The target was a DUF6415 family natural product biosynthesis protein from Streptomyces.

Target sequence: MSDQMPNTATRIDMCRDIEIAMALAVACPTGAVATAVRGRLRGYIIGLVEPAEIYVHALKAETRDRDIAEGTLRHAQKLLRESGGDPAARLRLLAKGVDHLMRYAAEARRP

Starting nanobody (VHH), numbered sequentially rather than by an antibody scheme: QVQLVESGGGSVQAGGSLRLSCAASGSTDIIFTMGWFRQAPGKEREGVAALRRSSGSTYYANSVKGRFTVSLDNAKNTVYLQMNSLKPEDTALYYCAASTLSILSLKWSDDDAYWGQGTQVTVSA

All structures here were computed, so every effect on binding is a prediction rather than a measurement.

## Variant 1: S102A

The S102A variant was predicted to bind less tightly than the parent sequence, here the starting nanobody. In the binder's CDR3, S102 had hydrogen-bonded to target E53 and Q77. Alanine lacks the hydroxyl, and the variant could not be placed reliably on the target, suggesting that this group helped hold the starting arrangement. The mutation was dropped.

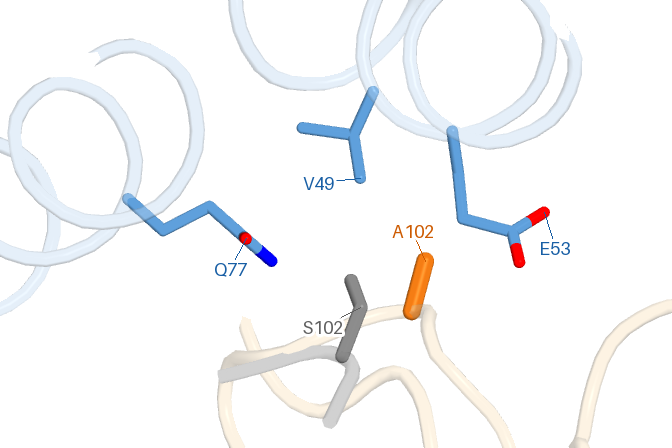
S102A near target V49, E53 and Q77, with the old side chain in gray, the new one in orange and target residues in blue. Only one of the repeated predictions is pictured each time, with dashes for its possible hydrogen bonds; the text counts only contacts that most of the models share.

## Variant 2: S102H

Compared with the parent sequence, the binder carrying S102H showed a predicted loss of affinity. Histidine can form hydrogen bonds, but its ring may have been too bulky for serine's place beside target E53 and Q77. No dependable binding geometry emerged to test that idea, and serine stayed.

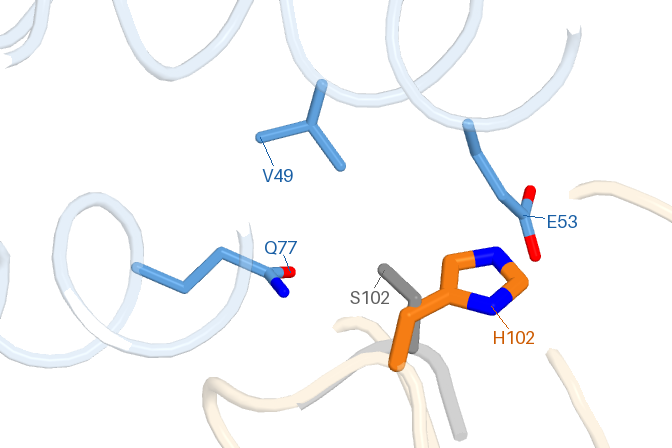
S102H beside target V49, E53 and Q77.

## Variant 3: F32M and S54D

The modeled interface after F32M and S54D was plausibly less stable. Binder F32, in CDR1, had rested against target V49 and L80, and S54, in CDR2, against target E50. Losing an aromatic ring or bringing two negative charges together could each have hurt, but the variant's placement was too uncertain to tell. Neither mutation was kept.

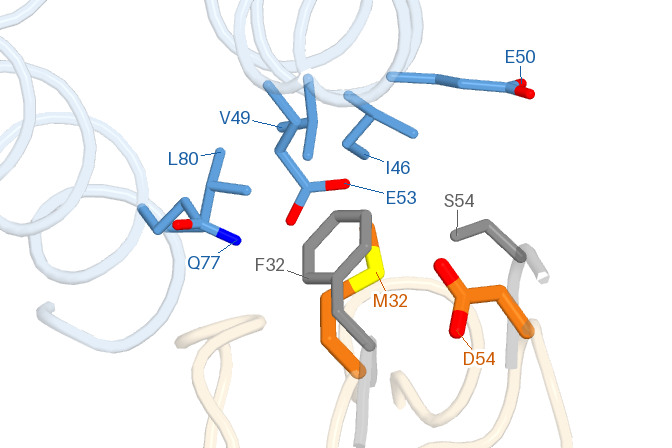
F32M and S54D with target I46, V49, E50, E53, Q77 and L80.

## Variant 4: L101D

The L101D variant was predicted to bind about as tightly as the parent sequence. Binder L101, in CDR3, had lain against target R74, and aspartate preserved that contact while adding a salt bridge. The new attraction may only have repaid the cost of stripping water from the charges. Leucine was retained.

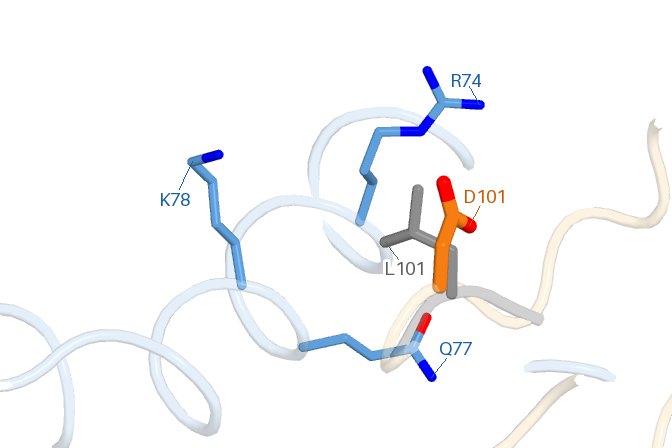
L101D near target R74, Q77 and K78.

## Variant 5: L101R

Relative to the parent sequence, the binder carrying L101R showed a predicted gain in affinity. Where leucine had touched target R74, arginine formed salt bridges with target E53 and E70 and a hydrogen bond to H57. Its reach toward these partners apparently outweighed the nearby positive charge of R74.

The binder also shifted. Its D29 gained a salt bridge with target R42, and both D29 and F32 met target I46. In exchange, binder F32, S54 and S102 lost their close packing with target L80, E50 and E53, respectively. The benefit may therefore have reflected the whole rearrangement. This variant became the parent sequence.

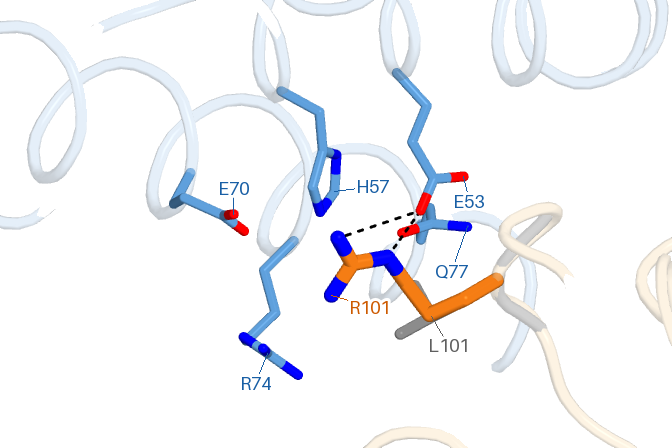
L101R with target E53, H57, E70, R74 and Q77, with the old binder laid onto the new pose.

## Variant 6: T100E

After T100E, the modeled interface was plausibly far more stable. Binder T100, in CDR3, had made a backbone hydrogen bond with target Q77. Glutamate kept it and also lay along target R81, forming a salt bridge. Its length and negative charge probably suited that arginine well enough to outweigh two losses: binder R101's packing against target E53, and binder D111's backbone hydrogen bond with R81. T100E joined L101R in the parent sequence.

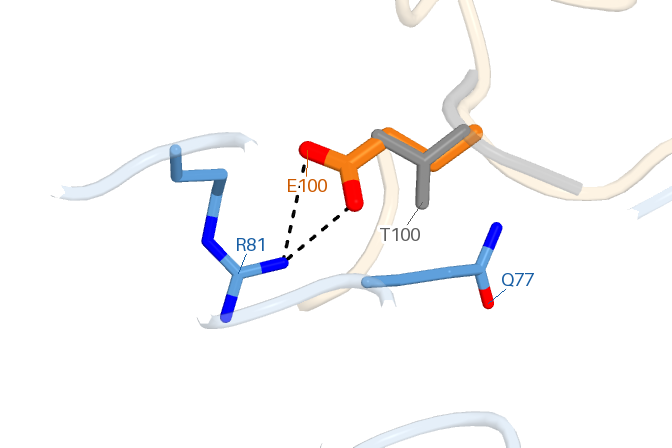
T100E beside target Q77 and R81.

## Variant 7: I30F

The I30F variant was predicted to bind far less tightly than the parent sequence. Binder I30, in CDR1, had touched target L80, while phenylalanine touched both L80 and R81. These contacts did not explain the loss, although the larger ring might have crowded the arginine that paired with binder E100. Isoleucine stayed.

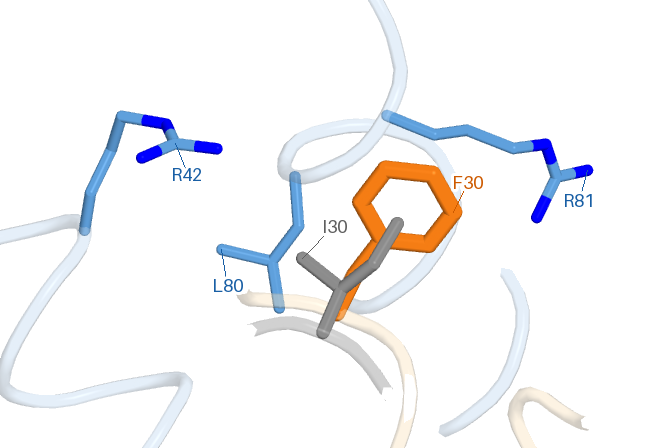
I30F near target R42, L80 and R81.

## Variant 8: S102A

Compared with the parent sequence, now containing L101R and T100E, the binder carrying S102A showed essentially no change in predicted affinity. Alanine lost serine's side-chain hydrogen bond to target E53 but preserved the backbone bond to it and the contact with target E50. The same mutation had hurt the starting nanobody, so the shifted, reinforced interface seemed less dependent on the hydroxyl. S102A was not adopted.

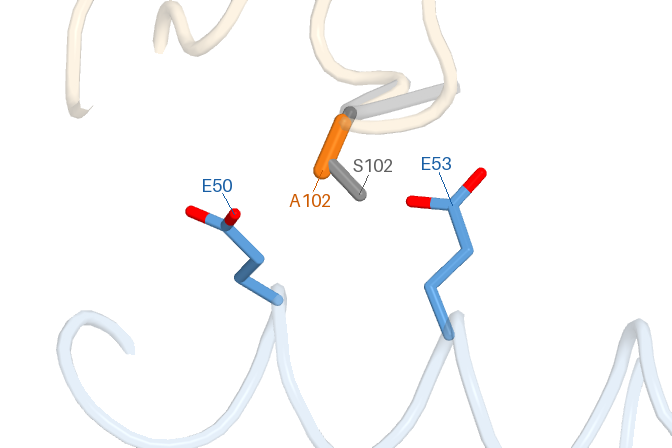
S102A beside target E50 and E53.

## Variant 9: S55D and W108F

With S55D and W108F, the modeled interface was plausibly more stable. Neither binder position 55, in CDR2, nor 108, in CDR3, touched the target consistently before or after mutation, so direct contacts offered no explanation. An effect on loop shape or long-range electrostatics was possible, but neither mutation could be credited individually. Both entered the parent sequence.

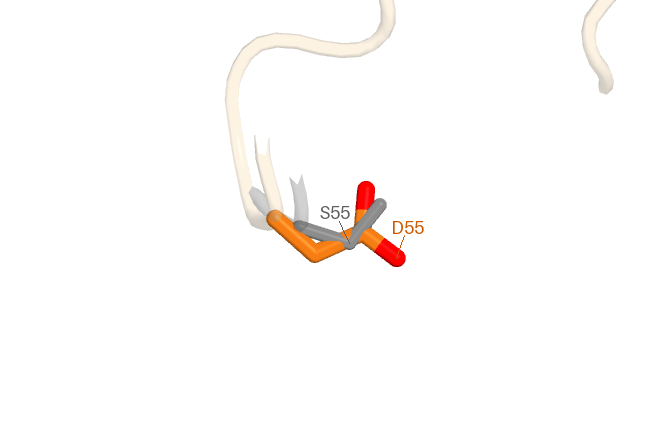
S55D, with no target residue close enough to be drawn.

## Variant 10: D29F

The complex with the D29F variant was predicted to be much weaker than that with the parent sequence. Binder D29, in CDR1, had paired with target R42 while touching I46. Phenylalanine maintained the I46 contact but could not form the salt bridge, suggesting that charge mattered more here than extra hydrophobic surface. The mutation was discarded.

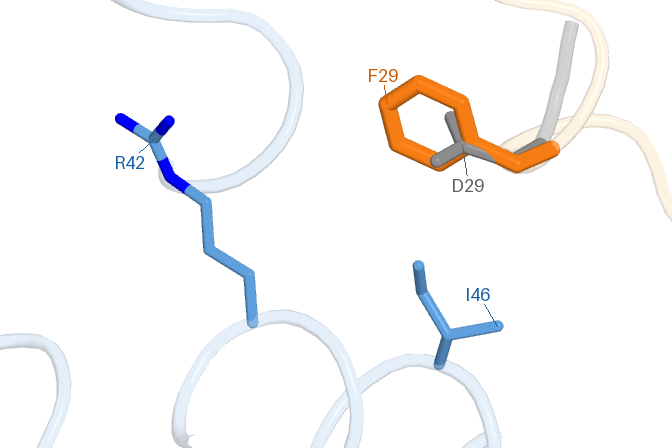
D29F near target R42 and I46.

## Variant 11: F32Y and R52K

Against the parent sequence, the binder carrying F32Y and R52K showed a large predicted loss of affinity. Binder F32 had rested on target I46 and V49. Tyrosine still met V49 but traded the I46 packing for a hydrogen bond to that residue's backbone. In CDR2, lysine preserved binder R52's salt bridge with target E50 and also leaned against it. Lost hydrophobic contact was a possible cause, though the lysine could have contributed. Neither mutation was kept.

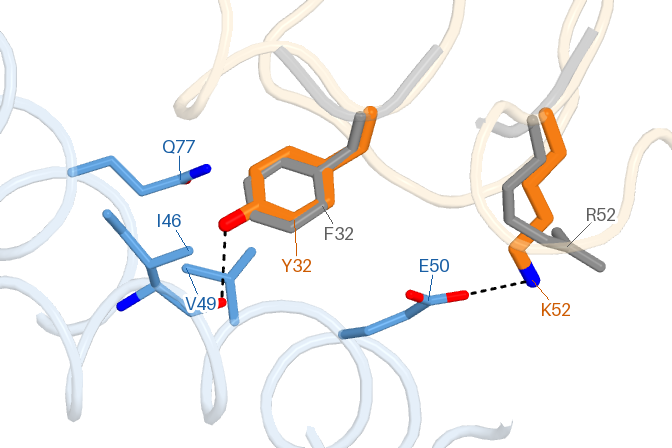
F32Y and R52K with target I46, V49, E50 and Q77.

## Variant 12: S102A

When S102A was made in the parent sequence that included S55D and W108F, the modeled interface was plausibly as stable as before. Alanine again gave up the side-chain hydrogen bond to target E53 while keeping the backbone bond and the target E50 contact. Binder R101 also settled against E53. The hydroxyl again appeared dispensable, but with no gain, serine remained.

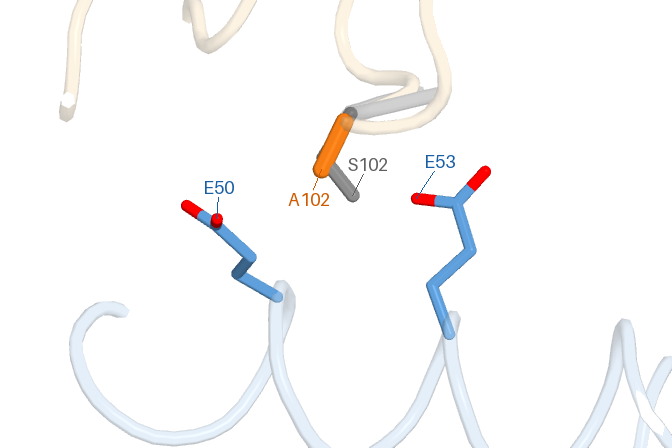
S102A with target E50 and E53.

## Variant 13: F32L and D111A

The variant with F32L and D111A was predicted to bind much less tightly than the parent sequence. Leucine at binder position 32 reached target V49 but no longer I46. In CDR3, binder D111 had its backbone hydrogen bond with target R81 again in this parent sequence, whereas alanine made no lasting contact. Either loss could have mattered, and both mutations were dropped.

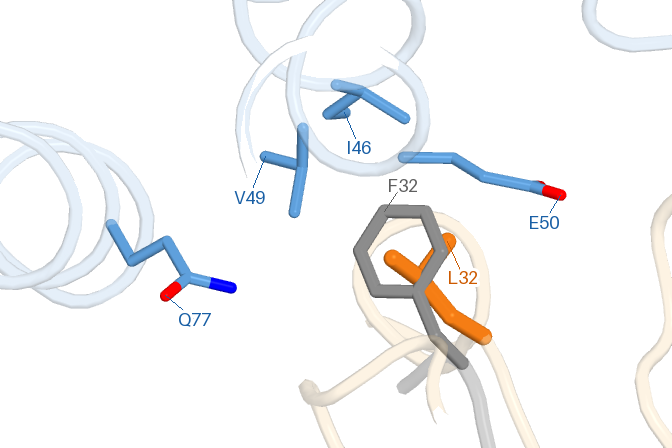
F32L near target I46, V49, E50 and Q77.

## Variant 14: D29K and S102N

In comparison to the parent sequence, the binder carrying D29K and S102N showed a steep fall in predicted affinity. Modeling gave no trustworthy arrangement, leaving only the old contacts as clues. Lysine reversed the charge that had paired with target R42, and asparagine enlarged a small residue beside target E50 and E53. Repulsion, crowding or both might have been responsible. The parent sequence was unchanged.

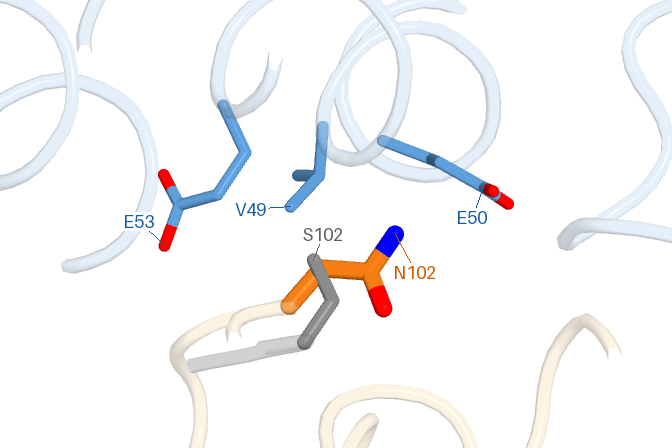
S102N beside target V49, E50 and E53.

## Variant 15: S54H and R101Q

The predicted interface after S54H and R101Q was plausibly far less stable. In the parent sequence, binder S54 had hydrogen-bonded to target E50, while R101 had paired with target E70 and lain against R74. Histidine added bulk and glutamine removed the positive charge. Either could have been harmful, but the variant's position on the target was unresolved. Neither was carried forward.

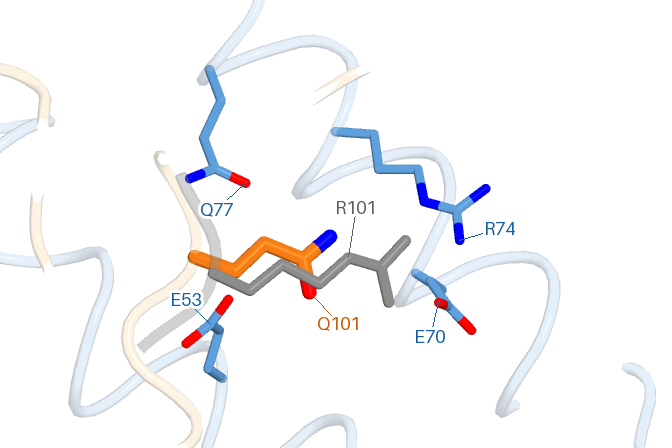
R101Q near target E53, E70, R74 and Q77.

## Variant 16: E100T

The E100T variant was predicted to bind less tightly than the parent sequence. Restoring threonine preserved the backbone hydrogen bond with target Q77 but removed the packing and salt bridge with R81. Elsewhere, binder I30 met target I46, and binder R101 exchanged its contact with target R74 for a salt bridge with E53. These adjustments apparently did not compensate, supporting the value of the R81 pairing. Glutamate stayed.

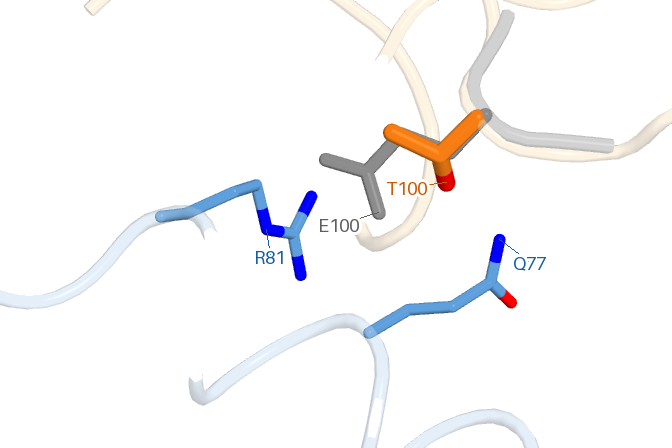
E100T beside target Q77 and R81.

## Variant 17: I103K and Y114E

Relative to the parent sequence, the binder carrying I103K and Y114E, both in CDR3, showed a large loss of computed affinity. Binder I103 had fitted against target E53 and H57. Lysine kept only the H57 contact, forming no salt bridge with E53 despite its opposite charge. Binder Y114 had merely grazed target R81, and glutamate made no persistent contact. The packing lost at 103 was a plausible cause, but was not isolated. Both mutations were discarded.

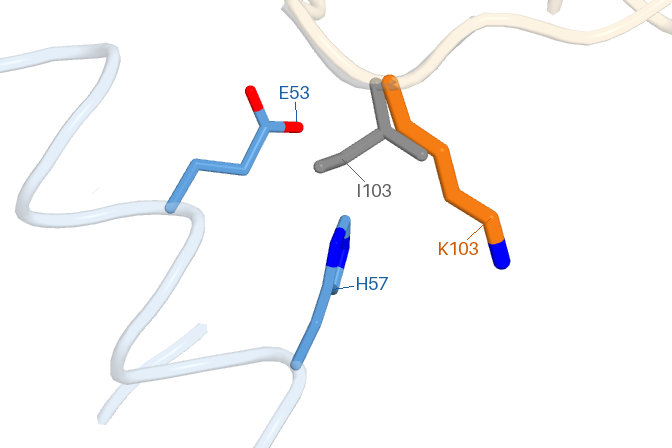
I103K near target E53 and H57.

## Variant 18: S102N

After S102N alone, the predicted interface was plausibly much less stable. Binder S102 had sat against target E50 and hydrogen-bonded to E53, whereas the asparagine variant could not be positioned with any certainty. Since alanine was tolerated in this parent sequence, excess size was a likelier problem than the missing hydroxyl. S102N could thus have accounted for variant 14's loss, leaving the effect of D29K unknown. Serine was retained.

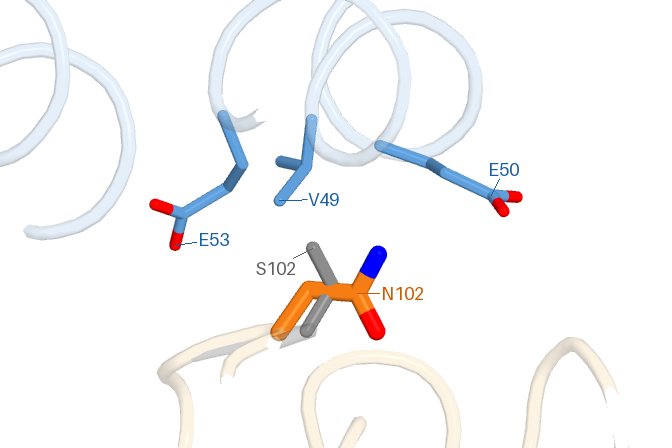
S102N with target V49, E50 and E53.

## What the predictions favored

The best design was variant 9, which carried S55D, T100E, L101R and W108F. It was predicted to bind far more tightly than the starting nanobody, and its interface was modeled with confidence.

Final sequence: QVQLVESGGGSVQAGGSLRLSCAASGSTDIIFTMGWFRQAPGKEREGVAALRRSDGSTYYANSVKGRFTVSLDNAKNTVYLQMNSLKPEDTALYYCAASERSILSLKFSDDDAYWGQGTQVTVSA

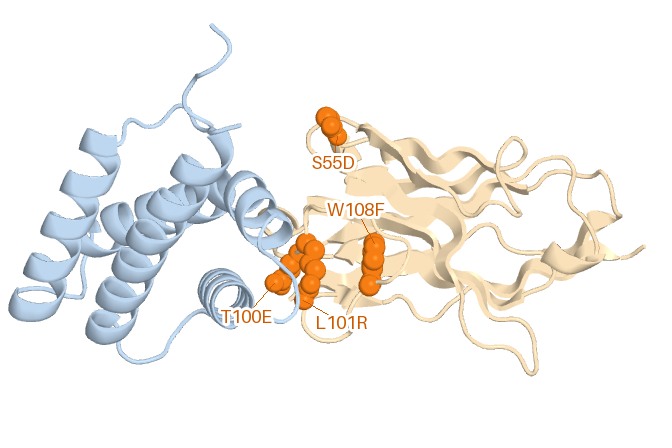
The whole final complex, with the target in pale blue, the binder in pale orange and the side chains that differ from the start as orange spheres.

The predictions favored a binder that matched the charges along the target's helices. The best-supported choices were glutamate at binder position 100 for target R81, arginine at 101 for target E70, and aspartate at 29 for target R42. Binder R52 and S54 supplied a positive charge and a small hydrogen-bonding group for target E50, although neither was tested alone. S55D and W108F helped as a pair, for reasons the contacts did not reveal.

Hydrophobic shape also seemed to matter. The favored binder had isoleucine at 30 against target L80, phenylalanine at 32 against target I46 and V49, and isoleucine at 103 against target E53 and H57, with the evidence for 32 and 103 coming only from paired mutations. Binder position 102 fared best with a small side chain: serine throughout, or alanine once L101R and T100E were present.

The predictions argued against larger residues at binder position 102, phenylalanine at 30, and removal of the negative charges at 29 or 100. More tentatively, they discouraged replacing binder F32, neutralizing R101 or putting a charge at 103.